The target was the ribonuclease VapC from Thermoproteus.

Target sequence: MRLAVDTSVVLATLEGTTDALLEYAKRGWRLYITEYNLTEVMYVLCRRLGAEAARRAVERLLNSRTLRPYPAADLHGEAAMCKCRHAISLPDCYTIALARRLNTRALFMREKELEKALKRGELADIVQFV

Starting minibinder: NKKEINDEAAKEVIEKIKKKVEEAKDDEEERKIVLTFGILKLEYLLTSKNISEEVKKEIKEAIRSLLDELDQ

Here is the predicted structure of the unmutated complex.
């Protein structure tokens, strides 16, 4: 019971637009995020909350062990191939690369580029929407 | 479709979090998760533009209470 979690799901959970991350954690799922996607969470929170508050928020997430960081260095090749093959963002490609590495699905909030890829018959085995 | 939170919506968020904390009181692992996300959601809520200073005080008090529970 493992999931790769995209930046969008973490932020949406903090914003209160979904409970998905909390509900998976409560059901005993192991939730992983790449260090690359975690940097994106830090950056977005920095712009919204300021640097100190963002640092504390990420520290709380990591200390709770609700989100497990995964080294981005192991994923560069797979993320690059994903970006090469699909018209989606590089951060999305890191989440997909992680999901493939862990033999699981990648959890995203719905977004236009991922929906377009699915309509083209791409990534259906890996992408899961909240 | 505006994501602006007003005083009433903010109070509802506080109450929803407190309810989830109470529902998790018998499972220490779940309780820690619920407290952690509750604190984070409340800290995020403080950045909302349409919340009065009175309700911001309520949010800060709720954060303090949840932190005290988390440290136990």
């Amino acid at each position: 019971m493992r999931l790769a979690v995209d930046t969008s799901v973490v932020l949406a959970t903090l914003e209160g637009t979904t409970d998905a991350l909390l509900e998976y954690a409560k059901r005993g799922w192991r939730l992983y995020i790449t260090e690359y996607n975690l940097t994106e969470v830090m950056y977005v929170l920095c712009r919204r909350l300021g640097a100190e508050a963002a640092r504390r928020a990420v520290e709380r997430l990591l200390n709770s062990r609700t989100l497990r960081p995964y080294p981005a260095a192991d994923l560069h090749g797979e993320a690059a191939m994903c970006k090469c093959r699909h018209a989606i963002s590089l951060p999305d490609c890191y989440t997909i690369a992680l999901a493939r590495r862990l033999n699981t699905r990648a959890l995203f909030m719905r977004e236009k580029e991922l929906e377009k890829a699915l309509k083209r018959g791409e990534l259906a085995d890996i992408v899961q929407f909240v | 479709n505006k994501k602006e939170i007003n005083d009433e919506a903010a109070k509802e968020v506080i109450e929803k979090i407190k309810k989830k904390v109470e529902e998790a009181k018998d499972d220490e692992e779940e309780r820690k998760i619920v407290l952690t996300f509750g604190i984070l959601k409340l800290e995020y809520l403080l950045t909302s533009k349409n919340i009065s200073e009175e309700v911001k005080k309520e949010i800060k008090e709720a954060i303090r209470s949840l932190l005290d529970e988390l440290d136990q």

All structures and outcomes below were predicted by computation, and none was tested experimentally.

In the first step, the binder was altered by L40T, and its predicted grip on the target tightened. Leu40, on the binder's second helix, had rested against the target's Leu14, Ala57, Arg60 and Leu61. The smaller threonine still touched Leu14 and formed a hydrogen bond to Arg60, suggesting that this site suited a compact side chain with both a methyl and a hydroxyl. This design became the baseline.

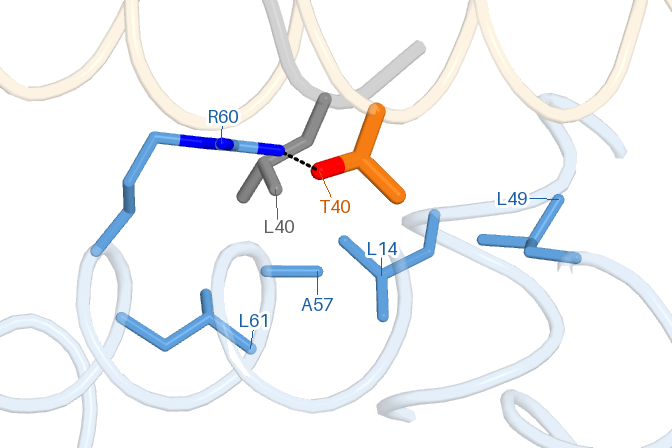
L40T beside target Leu14, Ala57, Arg60 and Leu61, with the old side chain in gray, the new one in orange and target residues in blue. These views use one predicted model apiece and draw its polar contacts as dashes; the discussion ignores those that don't recur across predictions.

In the F37S variant, the modelled interaction was greatly weakened. The binder's Phe37 had lain in a largely hydrophobic patch formed by the target's Thr13, Leu14, Leu21, Leu22, Leu61 and Thr66. Serine only grazed Thr13 and Leu14, probably leaving that surface poorly covered. Phenylalanine stayed.

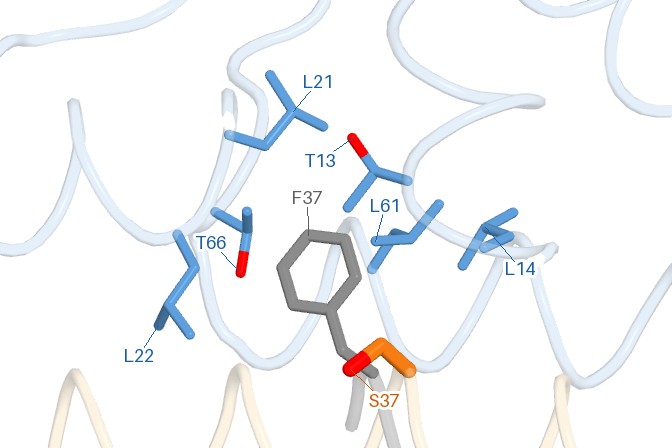
F37S among target Thr13, Leu14, Leu21, Leu22, Leu61 and Thr66.

The takeaway for T36V was that predicted binding improved. Both side chains lay against the target's Arg60 and Leu61, so the contacts alone did not explain the gain. Valine has a methyl where threonine has a hydroxyl, which may have suited those surroundings in this baseline. The replacement was carried forward.

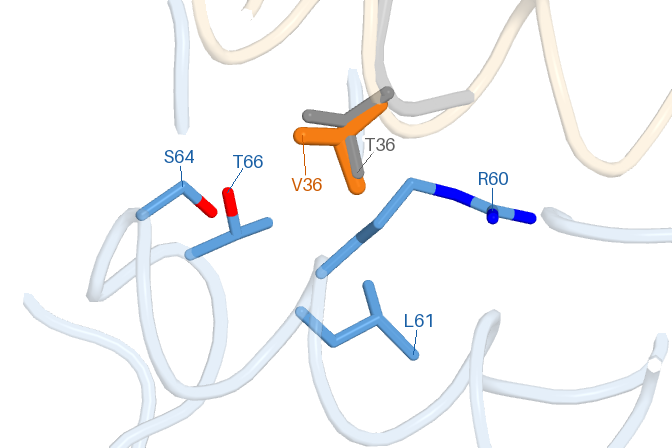
T36V with target Arg60, Leu61, Ser64 and Thr66.

When the binder was altered by T40E, its computed grip loosened sharply. Glutamate formed a salt bridge with the target's Arg60 and touched Ala57, but gave up Leu14. The binder's Tyr44 also parted from target Leu14 and Leu49, and its Leu70 from Arg60. The charge pair apparently could not repay the lost packing, and Thr40 remained.

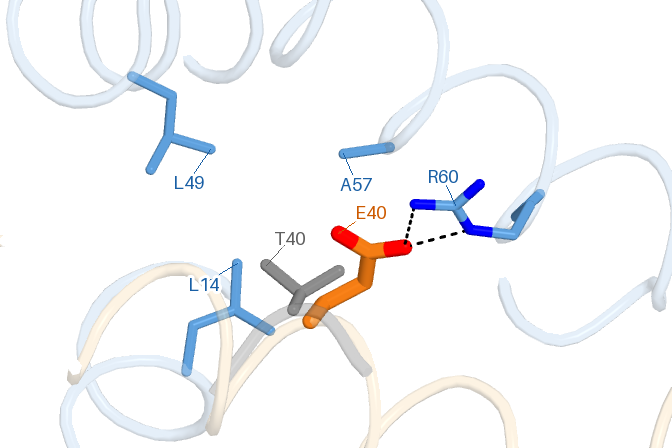
T40E near target Leu14, Leu49, Ala57 and Arg60.

In the Y44F/T47S variant, the predicted interaction was weakened. Phenylalanine kept the tyrosine's contacts with the target's Leu14, Glu15, Leu45, Arg48 and Leu49. The binder's Thr47 had only brushed Arg48 and Leu49, and serine brushed Arg48 alone. Such small differences gave no clear explanation, and neither replacement could be singled out. Both were dropped.

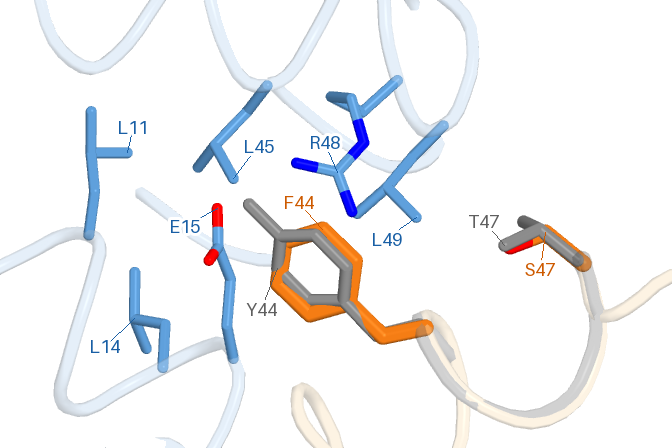
Y44F/T47S with target Leu14, Glu15, Leu45, Arg48 and Leu49.

For E30Q/F37W, the takeaway was that modelled binding deteriorated. At binder position 30, a salt bridge to the target's Lys26 gave way to a hydrogen bond with that residue's backbone. Tryptophan kept the phenylalanine's partners and also reached target Val10, but the binder's Thr40 lost its hydrogen bond to Arg60, and its Lys41 lost touch with target Gly16. The larger ring may have nudged the helix out of place, though this step could not separate the two replacements. The baseline stood.

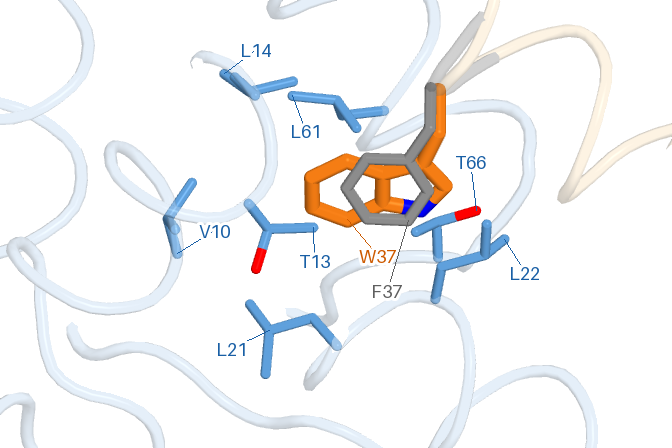
F37W among target Val10, Thr13, Leu14, Leu21, Leu22 and Leu61.

The binder was next altered by I39A/L67W, and its predicted grip became far looser. Alanine lost the contact that Ile39 had made with the target's Arg60, while tryptophan, on the binder's third helix, settled against target Arg56, Ala57 and Arg60. The binder's Glu43 switched its salt bridge from Arg60 to Arg56, and its Thr40 no longer hydrogen-bonded to Arg60. Disruption around that arginine was a plausible cause, though either replacement could have been responsible. Neither was kept.

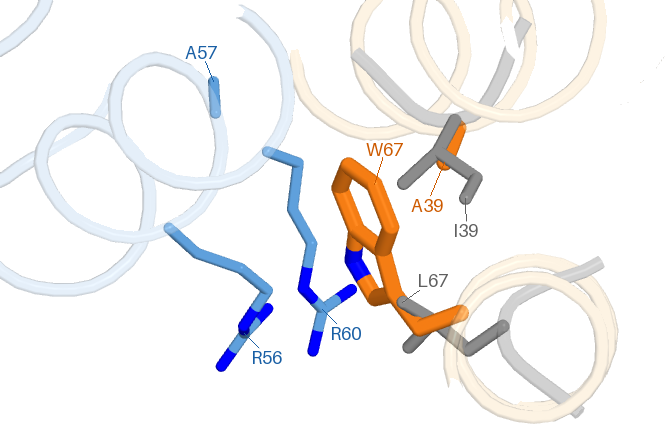
I39A/L67W beside target Arg56, Ala57 and Arg60.

In the Y44N/T47Y variant, the computed interaction was much weakened. Asparagine hydrogen-bonded to the backbone of the target's Leu14 but surrendered all of the broad packing made by Tyr44. The new tyrosine at binder position 47 reached only target Leu49, perhaps too little to compensate. The two effects could not be separated, and both replacements were set aside.

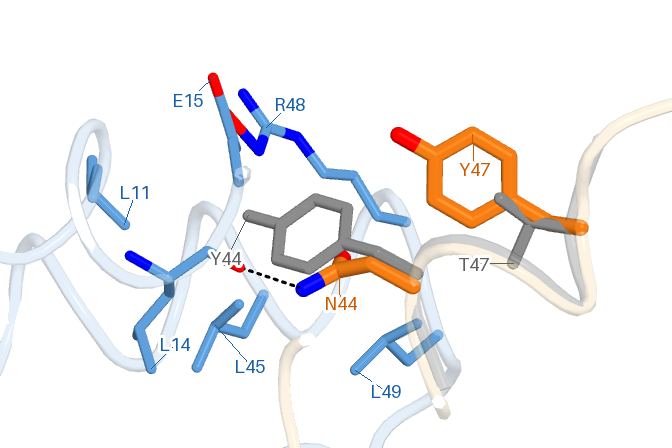
Y44N/T47Y with target Leu14, Glu15, Leu45, Arg48 and Leu49.

The takeaway for E30Q was that predicted binding held steady. Glutamine again traded the salt bridge with the target's Lys26 for a backbone hydrogen bond while still lying against that residue. The charge pair therefore seemed dispensable, which pointed to tryptophan as the likely liability in E30Q/F37W. With no clear gain, the baseline kept Glu30.

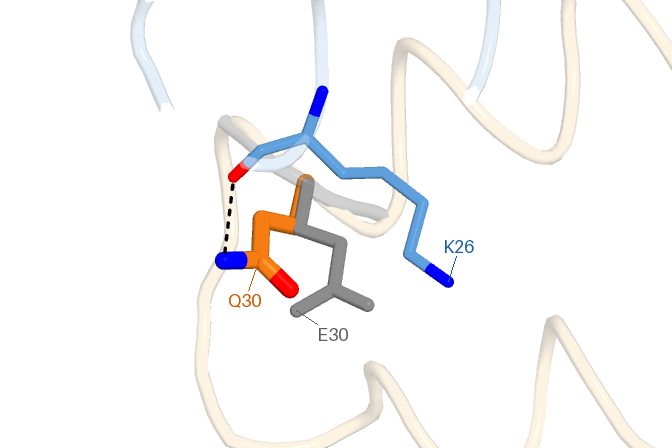
E30Q next to target Lys26.

Altering the binder by I39E greatly loosened its expected grip. Isoleucine had leaned on the target's Arg60, and an acid might seem a natural partner for arginine. Yet the variant could not be placed reliably on the target, so no new contacts could be read. Nonpolar packing against the arginine may have mattered more here than charge. Ile39 was retained.

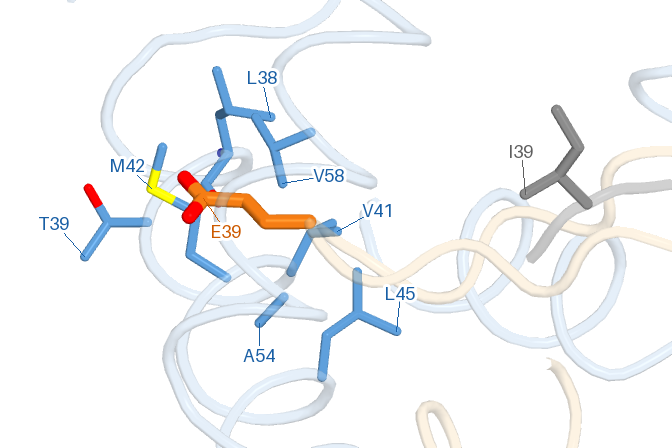
I39E laid onto the baseline's pose, with target Leu38, Thr39, Val41, Met42, Leu45, Ala54 and Val58.

In the I39T variant, the predicted interaction was severely weakened. Again, no dependable bound arrangement emerged. Threonine is branched like isoleucine but shorter and polar, so branching alone seemed insufficient beside the target's Arg60. The baseline was unchanged.

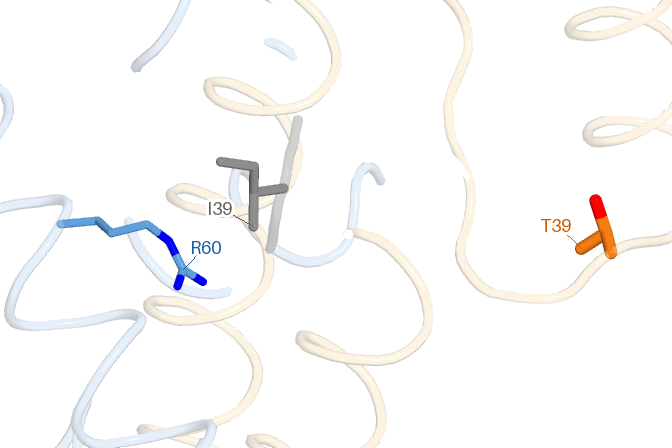
I39T superimposed on the baseline's pose, beside target Arg60.

For F37M/I39F, the takeaway was that modelled binding deteriorated badly. The original side chains had covered the target's hydrophobic patch and Arg60, whereas the variant's position on the target was uncertain. Keeping both sites hydrophobic was apparently not enough, but the loss could not be assigned to either replacement. Both were discarded.

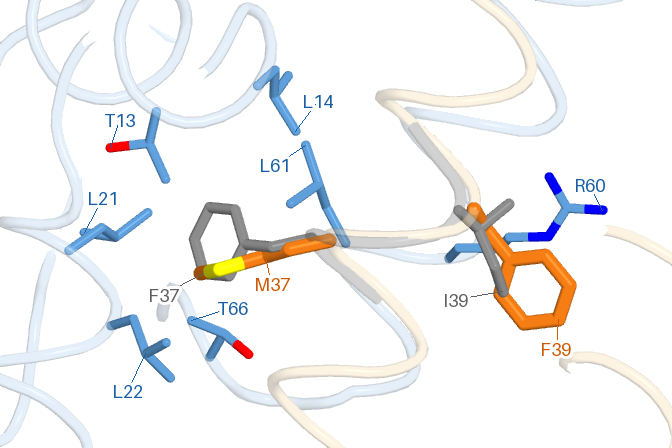
F37M/I39F with target Thr13, Leu14, Leu21, Leu22, Arg60 and Leu61.

The binder was then altered by T40I, and its computed grip loosened greatly. Isoleucine lay against the target's Leu14, Ala57 and Leu61 but could not hydrogen-bond to Arg60. The binder's Lys41, Tyr44 and Leu70 also lost contact with target Gly16, Leu14 and Arg60, respectively. Taken with leucine and glutamate, this suggested that position 40 needed small size, a hydroxyl, or both. Threonine stayed.

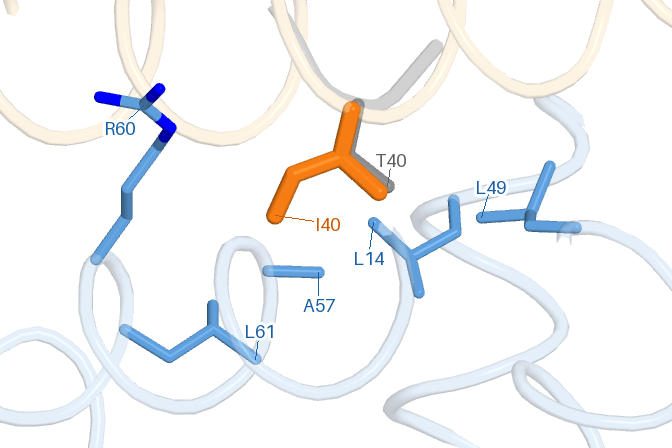
T40I beside target Leu14, Ala57, Arg60 and Leu61.

In the F37L variant, the predicted interaction was strengthened. Of the phenylalanine's target partners, leucine kept only Thr13 and Leu22. The binder's Val34 gained contact with Leu22, while its Ile33 and Tyr44 lost target Ala25 and Leu49, respectively. These contacts did not readily explain the gain. Leucine may have fitted more comfortably than an aromatic ring while supplying nonpolar bulk that serine lacked. It entered the baseline.

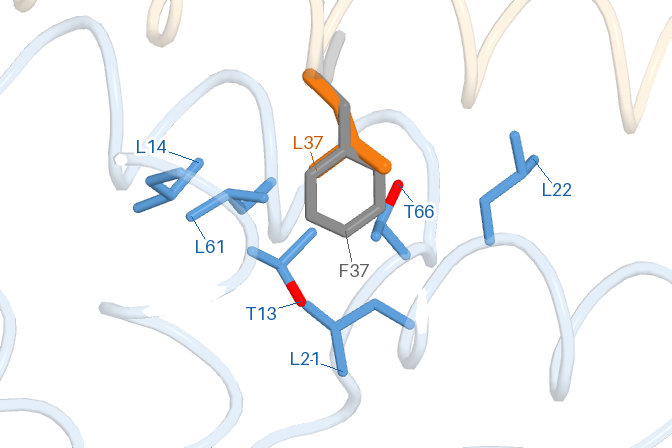
F37L among target Thr13, Leu14, Leu21, Leu22, Leu61 and Thr66.

The takeaway for E30I/K41H was that computed binding improved. In this baseline, the binder's Glu30 merely rested on the target's Lys26, and isoleucine extended that contact to Ala25. Histidine kept the lysine's contact with target Gly16 and added Glu15. Either extension could have helped, and the two were carried forward together.

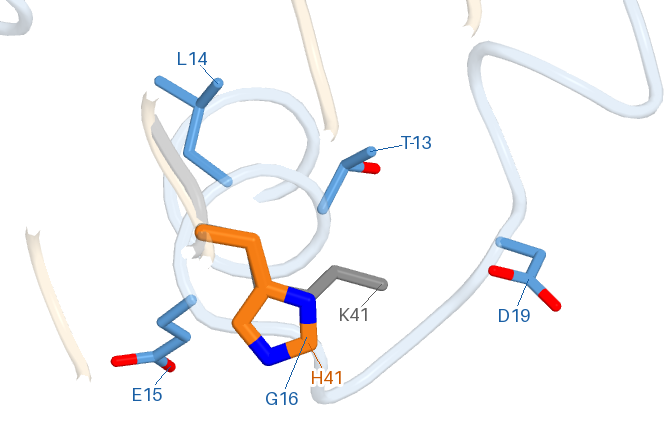
K41H near target Thr13, Leu14, Glu15, Gly16 and Asp19.

When the binder was altered by L67A, its predicted grip stayed about as it was. Leu67 had only skimmed the target's Arg60, and alanine made no lasting contact, consistent with a peripheral position. A new backbone hydrogen bond between the binder's His41 and target Leu14 brought no evident benefit. The baseline kept leucine.

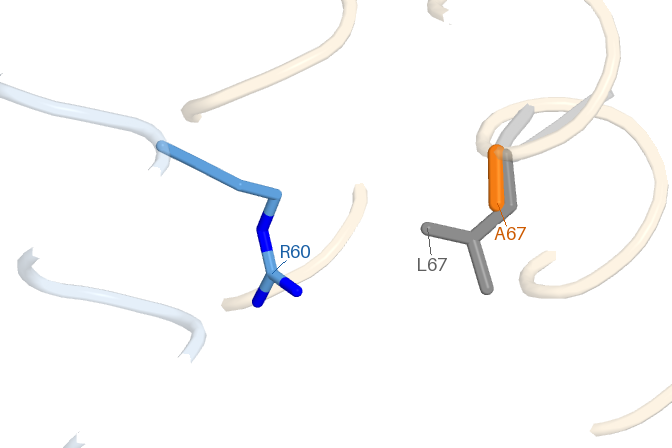
L67A near target Arg60.

In the I33K/Y44H variant, the modelled interaction was preserved. Lysine kept the isoleucine's contact with the target's Thr66 and added Ala25. Histidine still lay against target Leu14 and Glu15, exchanged Leu45 for Leu49, and hydrogen-bonded to Arg48 and the Leu14 backbone. A polar ring thus seemed an adequate substitute for tyrosine, although opposing effects of the two replacements could have cancelled. Neither was adopted.

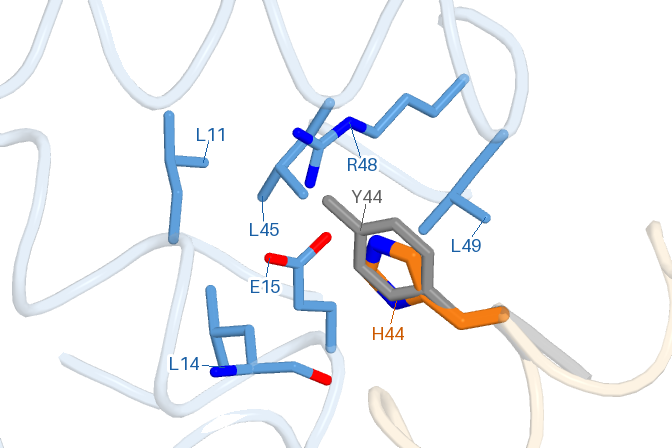
Y44H with target Leu14, Glu15, Leu45, Arg48 and Leu49.

For V36T, the takeaway was that predicted binding held steady. Threonine kept the valine's contacts with the target's Arg60 and Leu61 and added a hydrogen bond to Ser64. A partner for the hydroxyl may have offset valine's earlier advantage, suggesting that the preference depended on the surrounding sequence. Valine remained.

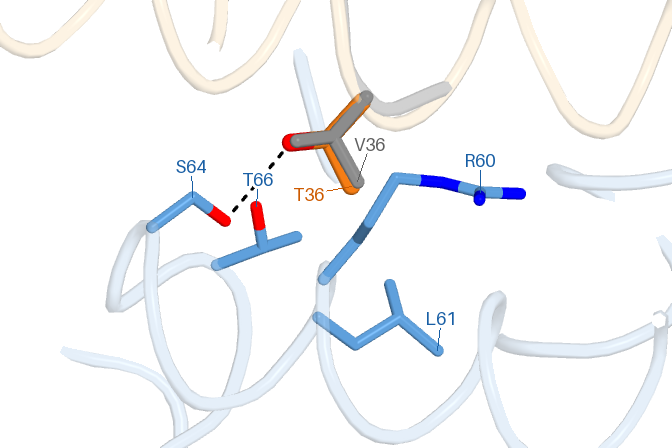
V36T with target Arg60, Leu61, Ser64 and Thr66.

The best design overall carried E30I/T36V/F37L/L40T/K41H. Its interface was modelled with confidence, and it was predicted to bind far better than the starting minibinder.

Final sequence: NKKEINDEAAKEVIEKIKKKVEEAKDDEEIRKIVLVLGITHLEYLLTSKNISEEVKKEIKEAIRSLLDELDQ

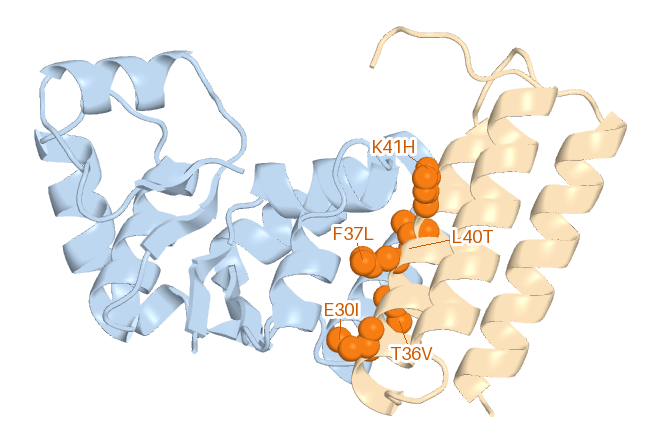
The final complex, with the target in pale blue, the binder in pale orange and the side chains that differ from the start as orange spheres.

The predictions favored an interface carried by the binder's second helix, with much of it gathered around the target's Arg60. There, binder Val36 and Ile39 supplied packing, Thr40 a hydrogen bond and Glu43 a salt bridge, joined by Leu70 from the third helix. Position 40 did best with a small hydroxyl-bearing side chain, and worse with leucine, isoleucine or glutamate. Every variant that replaced Ile39 fared far worse, although only the glutamate and threonine replacements were tried alone. Position 36 accepted valine or, in the final setting, threonine.

Elsewhere on the binder, the predictions favored leucine at position 37, against target Thr13 and Leu22, over both a small polar residue and a large ring. At position 44 they favored a polar aromatic side chain lying across target Leu14 and Glu15, though that evidence came from paired replacements. Binder Ile30 and His41 helped as a pair, while Leu67 and the salt bridge to target Lys26 appeared expendable. The choices to avoid were placing acids at positions 39 or 40 merely because an arginine was near, and assuming that a bigger side chain with more contacts would fit better.